Scientist: The target is a response regulator from a Bacteroidota bacterium: MKIMIVDDNAGMREMIRDIACRTSDEVVECSDGGTAVTEFGRFRPDTVLMDIEMKGMDGFTAAGHITNIDPAARIIFVTSHNTSAFRTKAKLLHVTGFVCKDRLSDLLTLLERTPSSTPSSEEERS

The starting binder is an antibody Fv: VH: QVQLQESGPGLVEPSGTLSLTCAVSGGSMSLIFAWTWVRQTPGTGLEWIGEITLSGKPNYNPSLKSRVTISVDKSKNQFSLKLSSVIAADTAAYYCARGYLRSRRIKYWGQGTLVTVSS VL: DIQMTQSPSSLSASVGDRVSITCRASQNIKNDLNWYQQKPGKAPKLLINAAKRLQSGVPSRVSGSGSGTDFTLTISSLQSEDFATYYCQQIYSNPYTFGQGTKVEIK

In silico complex, binder last:
Amino acid sequence: MKIMIVDDNAGMREMIRDIACRTSDEVVECSDGGTAVTEFGRFRPDTVLMDIEMKGMDGFTAAGHITNIDPAARIIFVTSHNTSAFRTKAKLLHVTGFVCKDRLSDLLTLLERTPSSTPSSEEERS
Amino acid sequence: QVQLQESGPGLVEPSGTLSLTCAVSGGSMSLIFAWTWVRQTPGTGLEWIGEITLSGKPNYNPSLKSRVTISVDKSKNQFSLKLSSVIAADTAAYYCARGYLRSRRIKYWGQGTLVTVSS
Amino acid sequence: DIQMTQSPSSLSASVGDRVSITCRASQNIKNDLNWYQQKPGKAPKLLINAAKRLQSGVPSRVSGSGSGTDFTLTISSLQSEDFATYYCQQIYSNPYTFGQGTKVEIK
Repeated sequence: MKIMIVDDNAGMREMIRDIACRTSDEVVECSDGGTAVTEFGRFRPDTVLMDIEMKGMDGFTAAGHITNIDPAARIIFVTSHNTSAFRTKAKLLHVTGFVCKDRLSDLLTLLERTPSSTPSSEEERS
Repeated sequence: QVQLQESGPGLVEPSGTLSLTCAVSGGSMSLIFAWTWVRQTPGTGLEWIGEITLSGKPNYNPSLKSRVTISVDKSKNQFSLKLSSVIAADTAAYYCARGYLRSRRIKYWGQGTLVTVSS
Repeated sequence: DIQMTQSPSSLSASVGDRVSITCRASQNIKNDLNWYQQKPGKAPKLLINAAKRLQSGVPSRVSGSGSGTDFTLTISSLQSEDFATYYCQQIYSNPYTFGQGTKVEIK
């Protein structure tokens, strides 16, 4: 699976990578929304894990640009602030999911899908 | 910070059962982790014994699978190792550890406890 | 089981030396390799995850390279705290086997 992680905090990107990404996944990390928009077209991720509150371009704006590039893009917001305002904006953007940083284990469920080309079984790798 | 501490008898009779508990403090158990046992001898080096997730599904080293049981007790914030039918070769330092299930990054280890199989 | 063979088994070096330790897997394991440092009486300390991912708090003189079957841990300028035993571990498939270790000693 190809995964893009967008968060301006390096420690948080490391934690999200440990929780959400297998060693077999291709991972690109971006520290801001503008870079994420640029790298989206080049990397073509299967899923974007997007922080909302970032300096410069925020996650809602970046998600809007990415959706304009690819309306089928899978975007999961990963944020510290679980407000009704943020959830309402996420619904309007029709993103794939919304995860709070105090419950990052929720990423396991949202990212779980049967890979069509995965060479190894769960028993062999785990 | 998360801390892991092994406990259990340091001496086990041949053909008996080695039984260890790892107490986890400074953090709760979560589905994202693999709760791991590793042992070490001067002769055989480091050996991965097995792991368990909070879902209760264990993965065991095939060489030990017939004798090993790893369990988790979420209510006590603990996980355990049982190794049955022990022999002298099972004399080792036993470590518990916490790894990330997906990235396989294992940063937090117990201090280790020596278990001796008496002759 | 995937066998992990480290080279050399031991080496003697001085502070300031560049040292390299190799680890060879018996089959392709992609980038699925951890490196550990261990000092006497202590648990292993993770240095590198997934061949090249340096852990926080590990000095930049330590690096990992390689993929597939051949992996290298390099310490570019050895310091007194680097005298220890080093282990590789494949994390590709069960059982997650370790190399036999490389002891780095003071010359």

Where do they meet?

Colleague: Around the target's helical stretch from Glu14 to Ala20, its loop from Cys21 to Ser24, and a helical patch including Ser105, Leu108 and Glu112. Binder residues carry H: or L: for the heavy or light chain, target residues have no prefix, and numbering is sequential along each chain. Structures and outcomes alike are computed, with binding judged from modelled interfaces rather than measured.

Scientist: What happens with lysine in place of H:Tyr100, in CDR-H3?

Colleague: It ranks far lower than the start. The tyrosine lies against Asp18 and Ile19, whereas the lysine variant has no reliably placed complex. A positive charge near Asp18 apparently cannot replace the ring's broad surface.

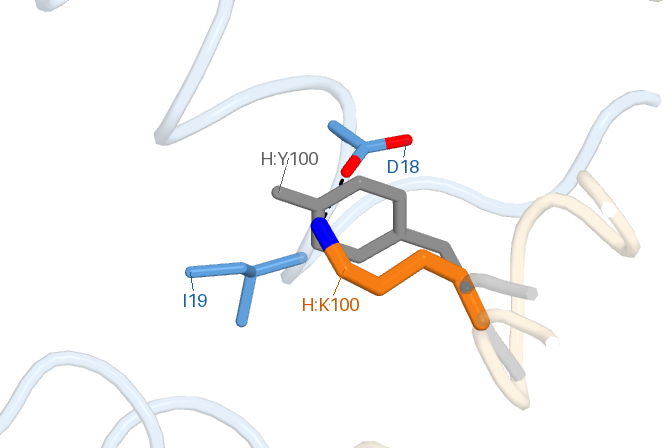
Lysine (orange) in place of H:Tyr100 (gray), with target Asp18 and Ile19 (blue). Only one of the repeated predictions is pictured each time, with dashes for its possible hydrogen bonds; the discussion ignores those that don't recur across predictions.

Scientist: And leucine in place of H:Tyr100?

Colleague: That comes out behind in the prediction, so tyrosine stays. The pose is again uncertain, but the result suggests that being hydrophobic is not enough here.

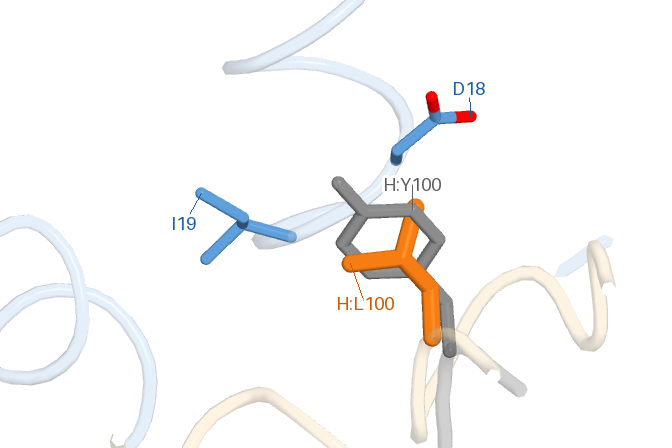
Leucine in place of H:Tyr100, with target Asp18 and Ile19.

Scientist: What about asparagine in place of H:Ser103, in the same loop?

Colleague: It is predicted to strengthen binding, and this becomes the working design, on which the next change is made. Both residues hydrogen-bond to Asp18. The longer amide may meet the carboxylate more comfortably, though the contacts alone don't explain the gain.

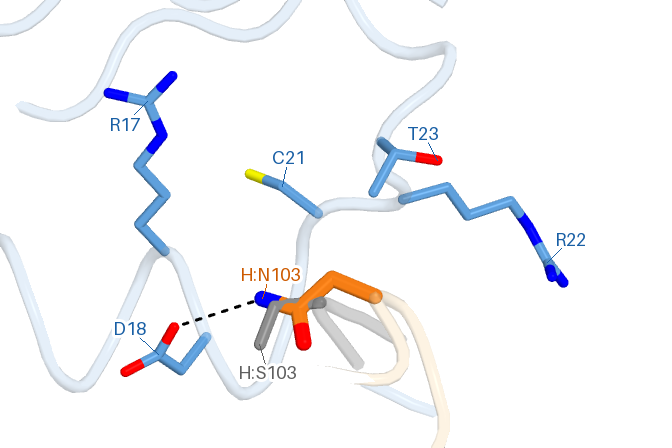
Asparagine in place of H:Ser103, with target Asp18 and its neighbours.

Scientist: Then methionine in place of H:Asn103?

Colleague: Predicted affinity falls, and asparagine is kept. Methionine touches Asp18, Cys21, Arg22 and Thr23 but gives up the hydrogen bond. The wider contact seems not to repay the loss of a polar partner for Asp18.

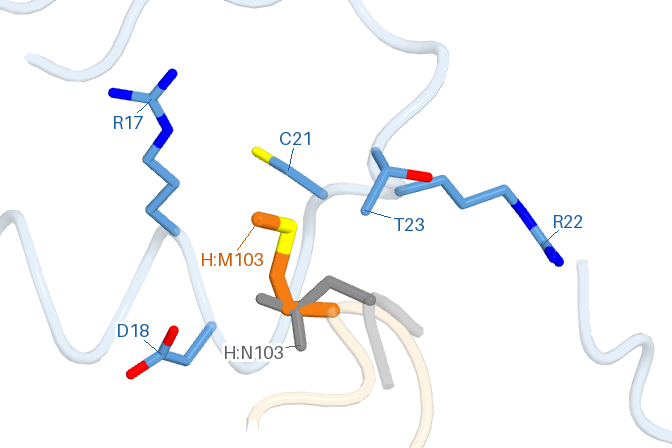
Methionine in place of H:Asn103, with target Asp18, Cys21, Arg22 and Thr23.

Scientist: How does phenylalanine fare in place of H:Tyr100?

Colleague: It ranks about level and is not adopted. The ring still meets Asp18, while its other contact moves from Ile19 to Met15. That suggests the aromatic ring matters more than the hydroxyl.

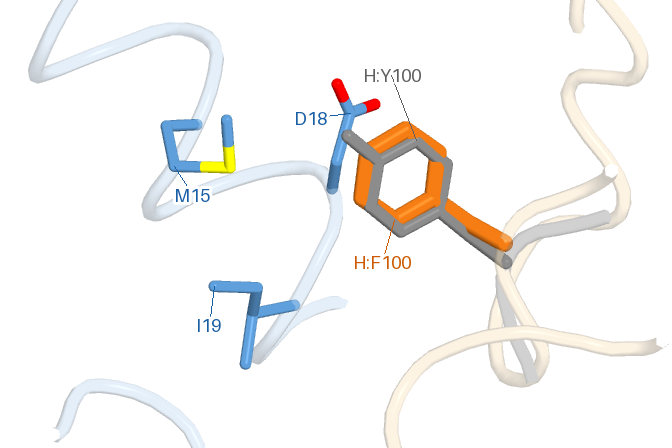
Phenylalanine in place of H:Tyr100, with target Met15, Asp18 and Ile19.

Scientist: Suppose one step puts phenylalanine in place of H:Tyr100, leucine in place of H:Asn103 and phenylalanine in place of H:Arg105.

Colleague: That design is much less likely to bind, by the model, and is dropped. No dependable pose emerges. Removing both a hydrogen bond and a salt bridge to Asp18 plausibly leaves its charge among oily groups, but no single change can be blamed.

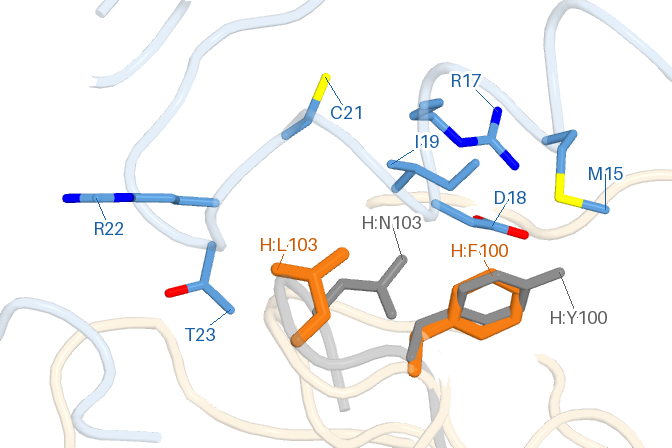
Leucine in place of H:Asn103 and phenylalanine in place of H:Tyr100, with target Met15, Asp18 and Ile19.

Scientist: In CDR-L3, what does serine do in place of L:Ile91?

Colleague: Predicted affinity falls sharply, so isoleucine remains. It only grazes Thr23, and the serine variant cannot be placed with confidence, so the contacts don't explain this. Perhaps isoleucine supports the surrounding antibody loops.

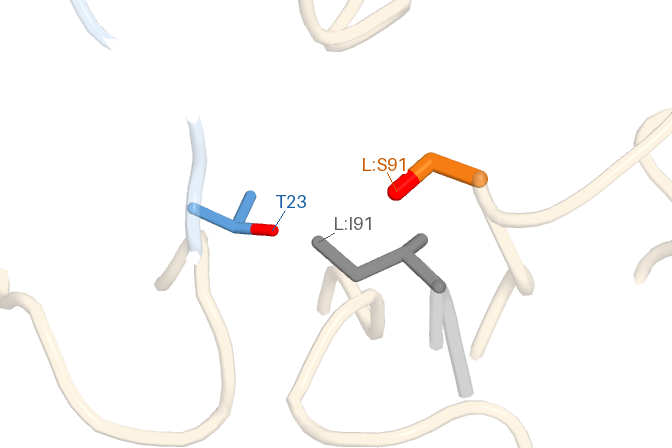
Serine in place of L:Ile91, with target Thr23.

Scientist: What about leucine in place of H:Ile32, threonine in place of H:Asn103 and glutamate in place of L:Asp32?

Colleague: Together they come out far behind in the prediction, and none is kept. In the working design, H:Ile32 in CDR-H1 rests on Ile19 and Ser105, H:Asn103 hydrogen-bonds to Asp18, and L:Asp32 in CDR-L1 does the same with Thr23. Each change preserves general chemistry but alters shape or reach, which may spoil the fit. With three changes and no trustworthy pose, the cause stays open.

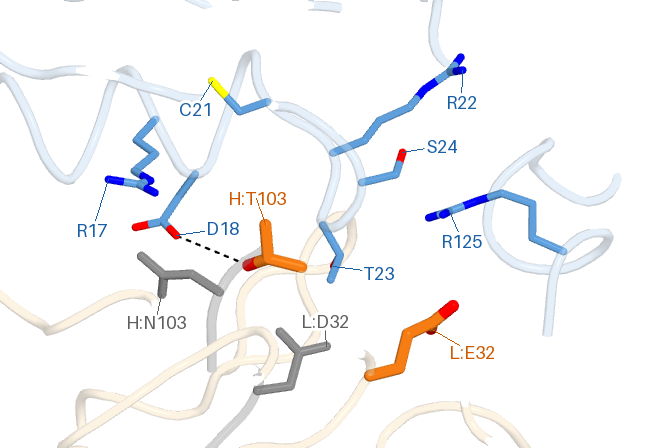
Threonine in place of H:Asn103 and glutamate in place of L:Asp32, with target Asp18, Thr23 and Arg125.

Scientist: And lysine in place of H:Arg105, in CDR-H3?

Colleague: Predicted affinity rises, and lysine joins the working design. Arginine lies against Asp18 and forms a salt bridge with it. Lysine keeps both interactions and also bridges to Glu14, while L:Arg53 in CDR-L2 loses its own bridge to Glu14. The compact ammonium group may sit better between the two acids.

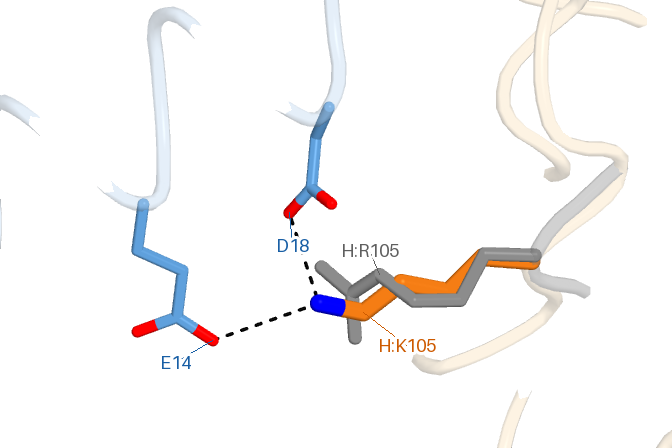
Lysine in place of H:Arg105, with target Glu14 and Asp18.

Scientist: In that same loop, what about glutamate in place of H:Arg102?

Colleague: It is predicted to weaken binding greatly, so arginine stays. Despite lying near the like-charged Arg22, the arginine hydrogen-bonds to the Ala20 backbone, bridges to Glu112 and contacts Ala20, Cys21, Arg22 and Leu108. Glutamate pairs with Arg22 and still touches Leu108, but the other contacts go and the binder shifts. The new charge pair seems a poor trade.

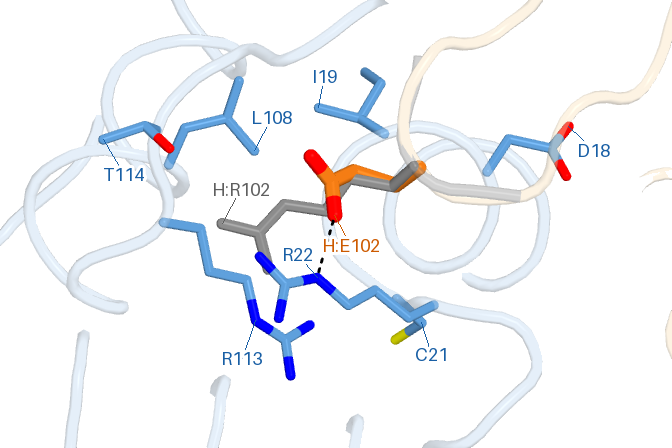
Glutamate in place of H:Arg102, with the old binder overlaid on the new pose, beside target Arg22 and Leu108.

Scientist: And serine in place of H:Arg102?

Colleague: Predicted affinity is essentially unchanged, and the working design stands. The binder moves, serine hydrogen-bonds to the Ile19 backbone, and H:Tyr100 loses contact with Ile19. So losing arginine's contacts cannot alone explain the glutamate result. Backbone bonding may be what counts, or a negative charge may be unwelcome near the target's acids.

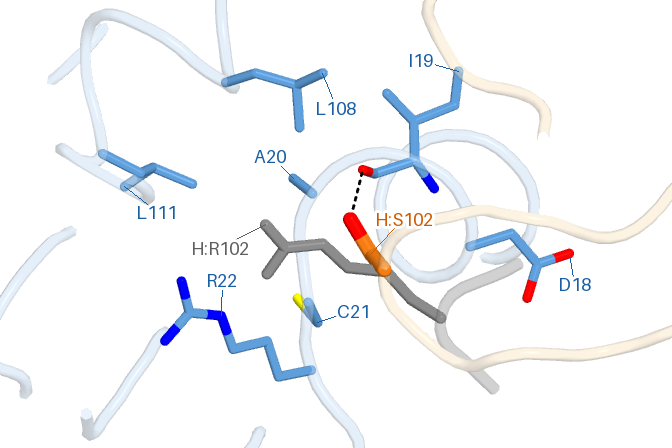
Serine in place of H:Arg102, with target Ile19, Ala20, Arg22 and Leu108.

Scientist: What comes of arginine in place of L:Asn94, in CDR-L3?

Colleague: It ranks about the same and is not carried forward. Asparagine has no consistent target contact, while arginine touches Ser126 and hydrogen-bonds to its backbone. That residue ends the target chain and may be too mobile to offer much.

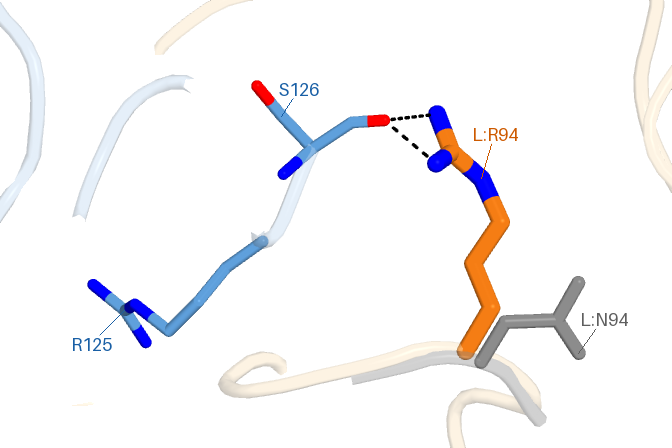
Arginine in place of L:Asn94, with the old binder overlaid on the new pose, beside target Arg125 and Ser126.

Scientist: With H:Asn103 and H:Lys105 present, what does lysine do in place of H:Tyr100?

Colleague: It again ranks far lower and is discarded. Lysine trades the ring's packing for a salt bridge to Asp18, and H:Asn103 gains a bond to that residue's backbone. However, H:Lys105 loses its Glu14 bridge and its packing against Asp18, and L:Arg53 loses its Asp18 bridge. The added charge probably competes for an acid that already has partners.

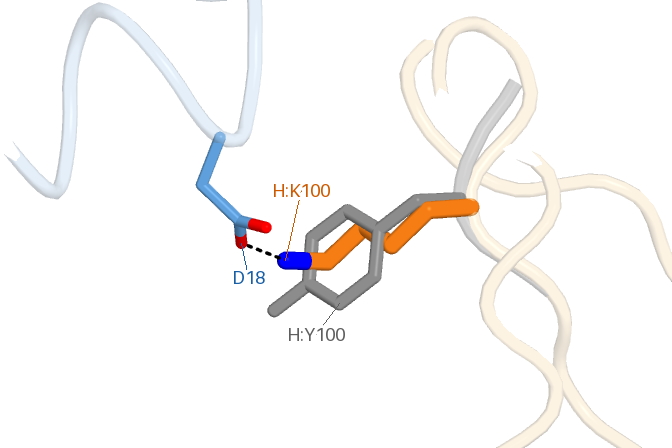
Lysine in place of H:Tyr100, with the old binder overlaid on the new pose, beside target Asp18.

Scientist: What about a step with isoleucine in place of H:Leu31, valine in place of H:Ala34 and phenylalanine in place of H:Tyr100?

Colleague: It comes out ahead in the prediction, and all three are kept. In CDR-H1, leucine only brushes Leu108, whereas isoleucine settles against Ser105 and Leu108. Neither H:Ala34 nor H:Val34 has a lasting target contact. Phenylalanine keeps Asp18 and Ile19 and adds Met15, while H:Arg102 loses its Glu112 bridge. Fuller packing may explain the gain, but phenylalanine alone ranks level in an earlier design, and no one change can take the credit.

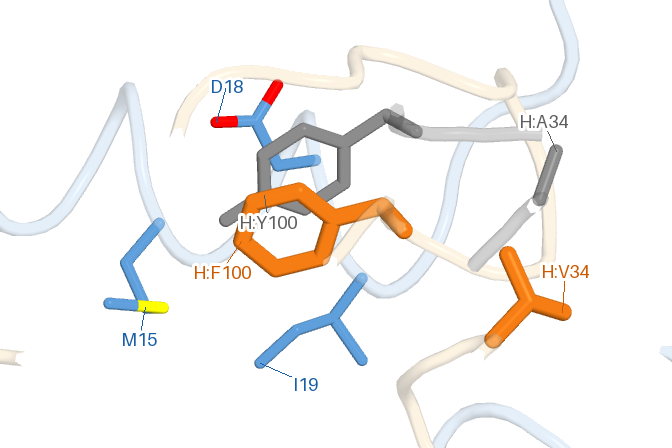
Phenylalanine in place of H:Tyr100 and valine in place of H:Ala34, with target Met15, Asp18 and Ile19.

Scientist: Which design is best overall?

Colleague: That one, which ranks far higher than the start and has a confidently predicted interface. It carries H:Ile31, H:Val34, H:Phe100, H:Asn103 and H:Lys105: VH: QVQLQESGPGLVEPSGTLSLTCAVSGGSMSIIFVWTWVRQTPGTGLEWIGEITLSGKPNYNPSLKSRVTISVDKSKNQFSLKLSSVIAADTAAYYCARGFLRNRKIKYWGQGTLVTVSS VL: DIQMTQSPSSLSASVGDRVSITCRASQNIKNDLNWYQQKPGKAPKLLINAAKRLQSGVPSRVSGSGSGTDFTLTISSLQSEDFATYYCQQIYSNPYTFGQGTKVEIK

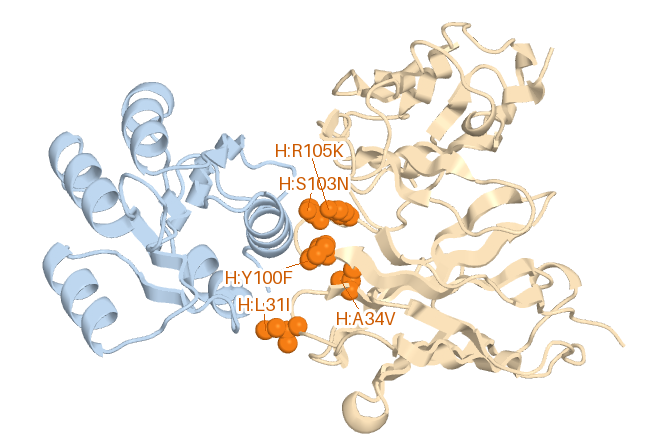
The final complex, with the target pale blue, the binder pale orange and the changed side chains as orange spheres.

Scientist: So what does this target want from a binder?

Colleague: The predictions favor surrounding Asp18 with an aromatic ring at H:100, a hydrogen-bonding asparagine at H:103 and a lysine at H:105 that also reaches Glu14, with L:Arg53 adding a salt bridge. At H:102 they accept arginine or serine, both of which bond to target backbone. The favored design also sets isoleucines at H:31 and H:32 against the patch of Ile19, Ser105 and Leu108, and keeps L:Asp32 bonded to Thr23. The predictions argue against lysine or leucine at H:100, glutamate at H:102, serine at L:91, and exchanging Asp18's polar partners for hydrophobic ones.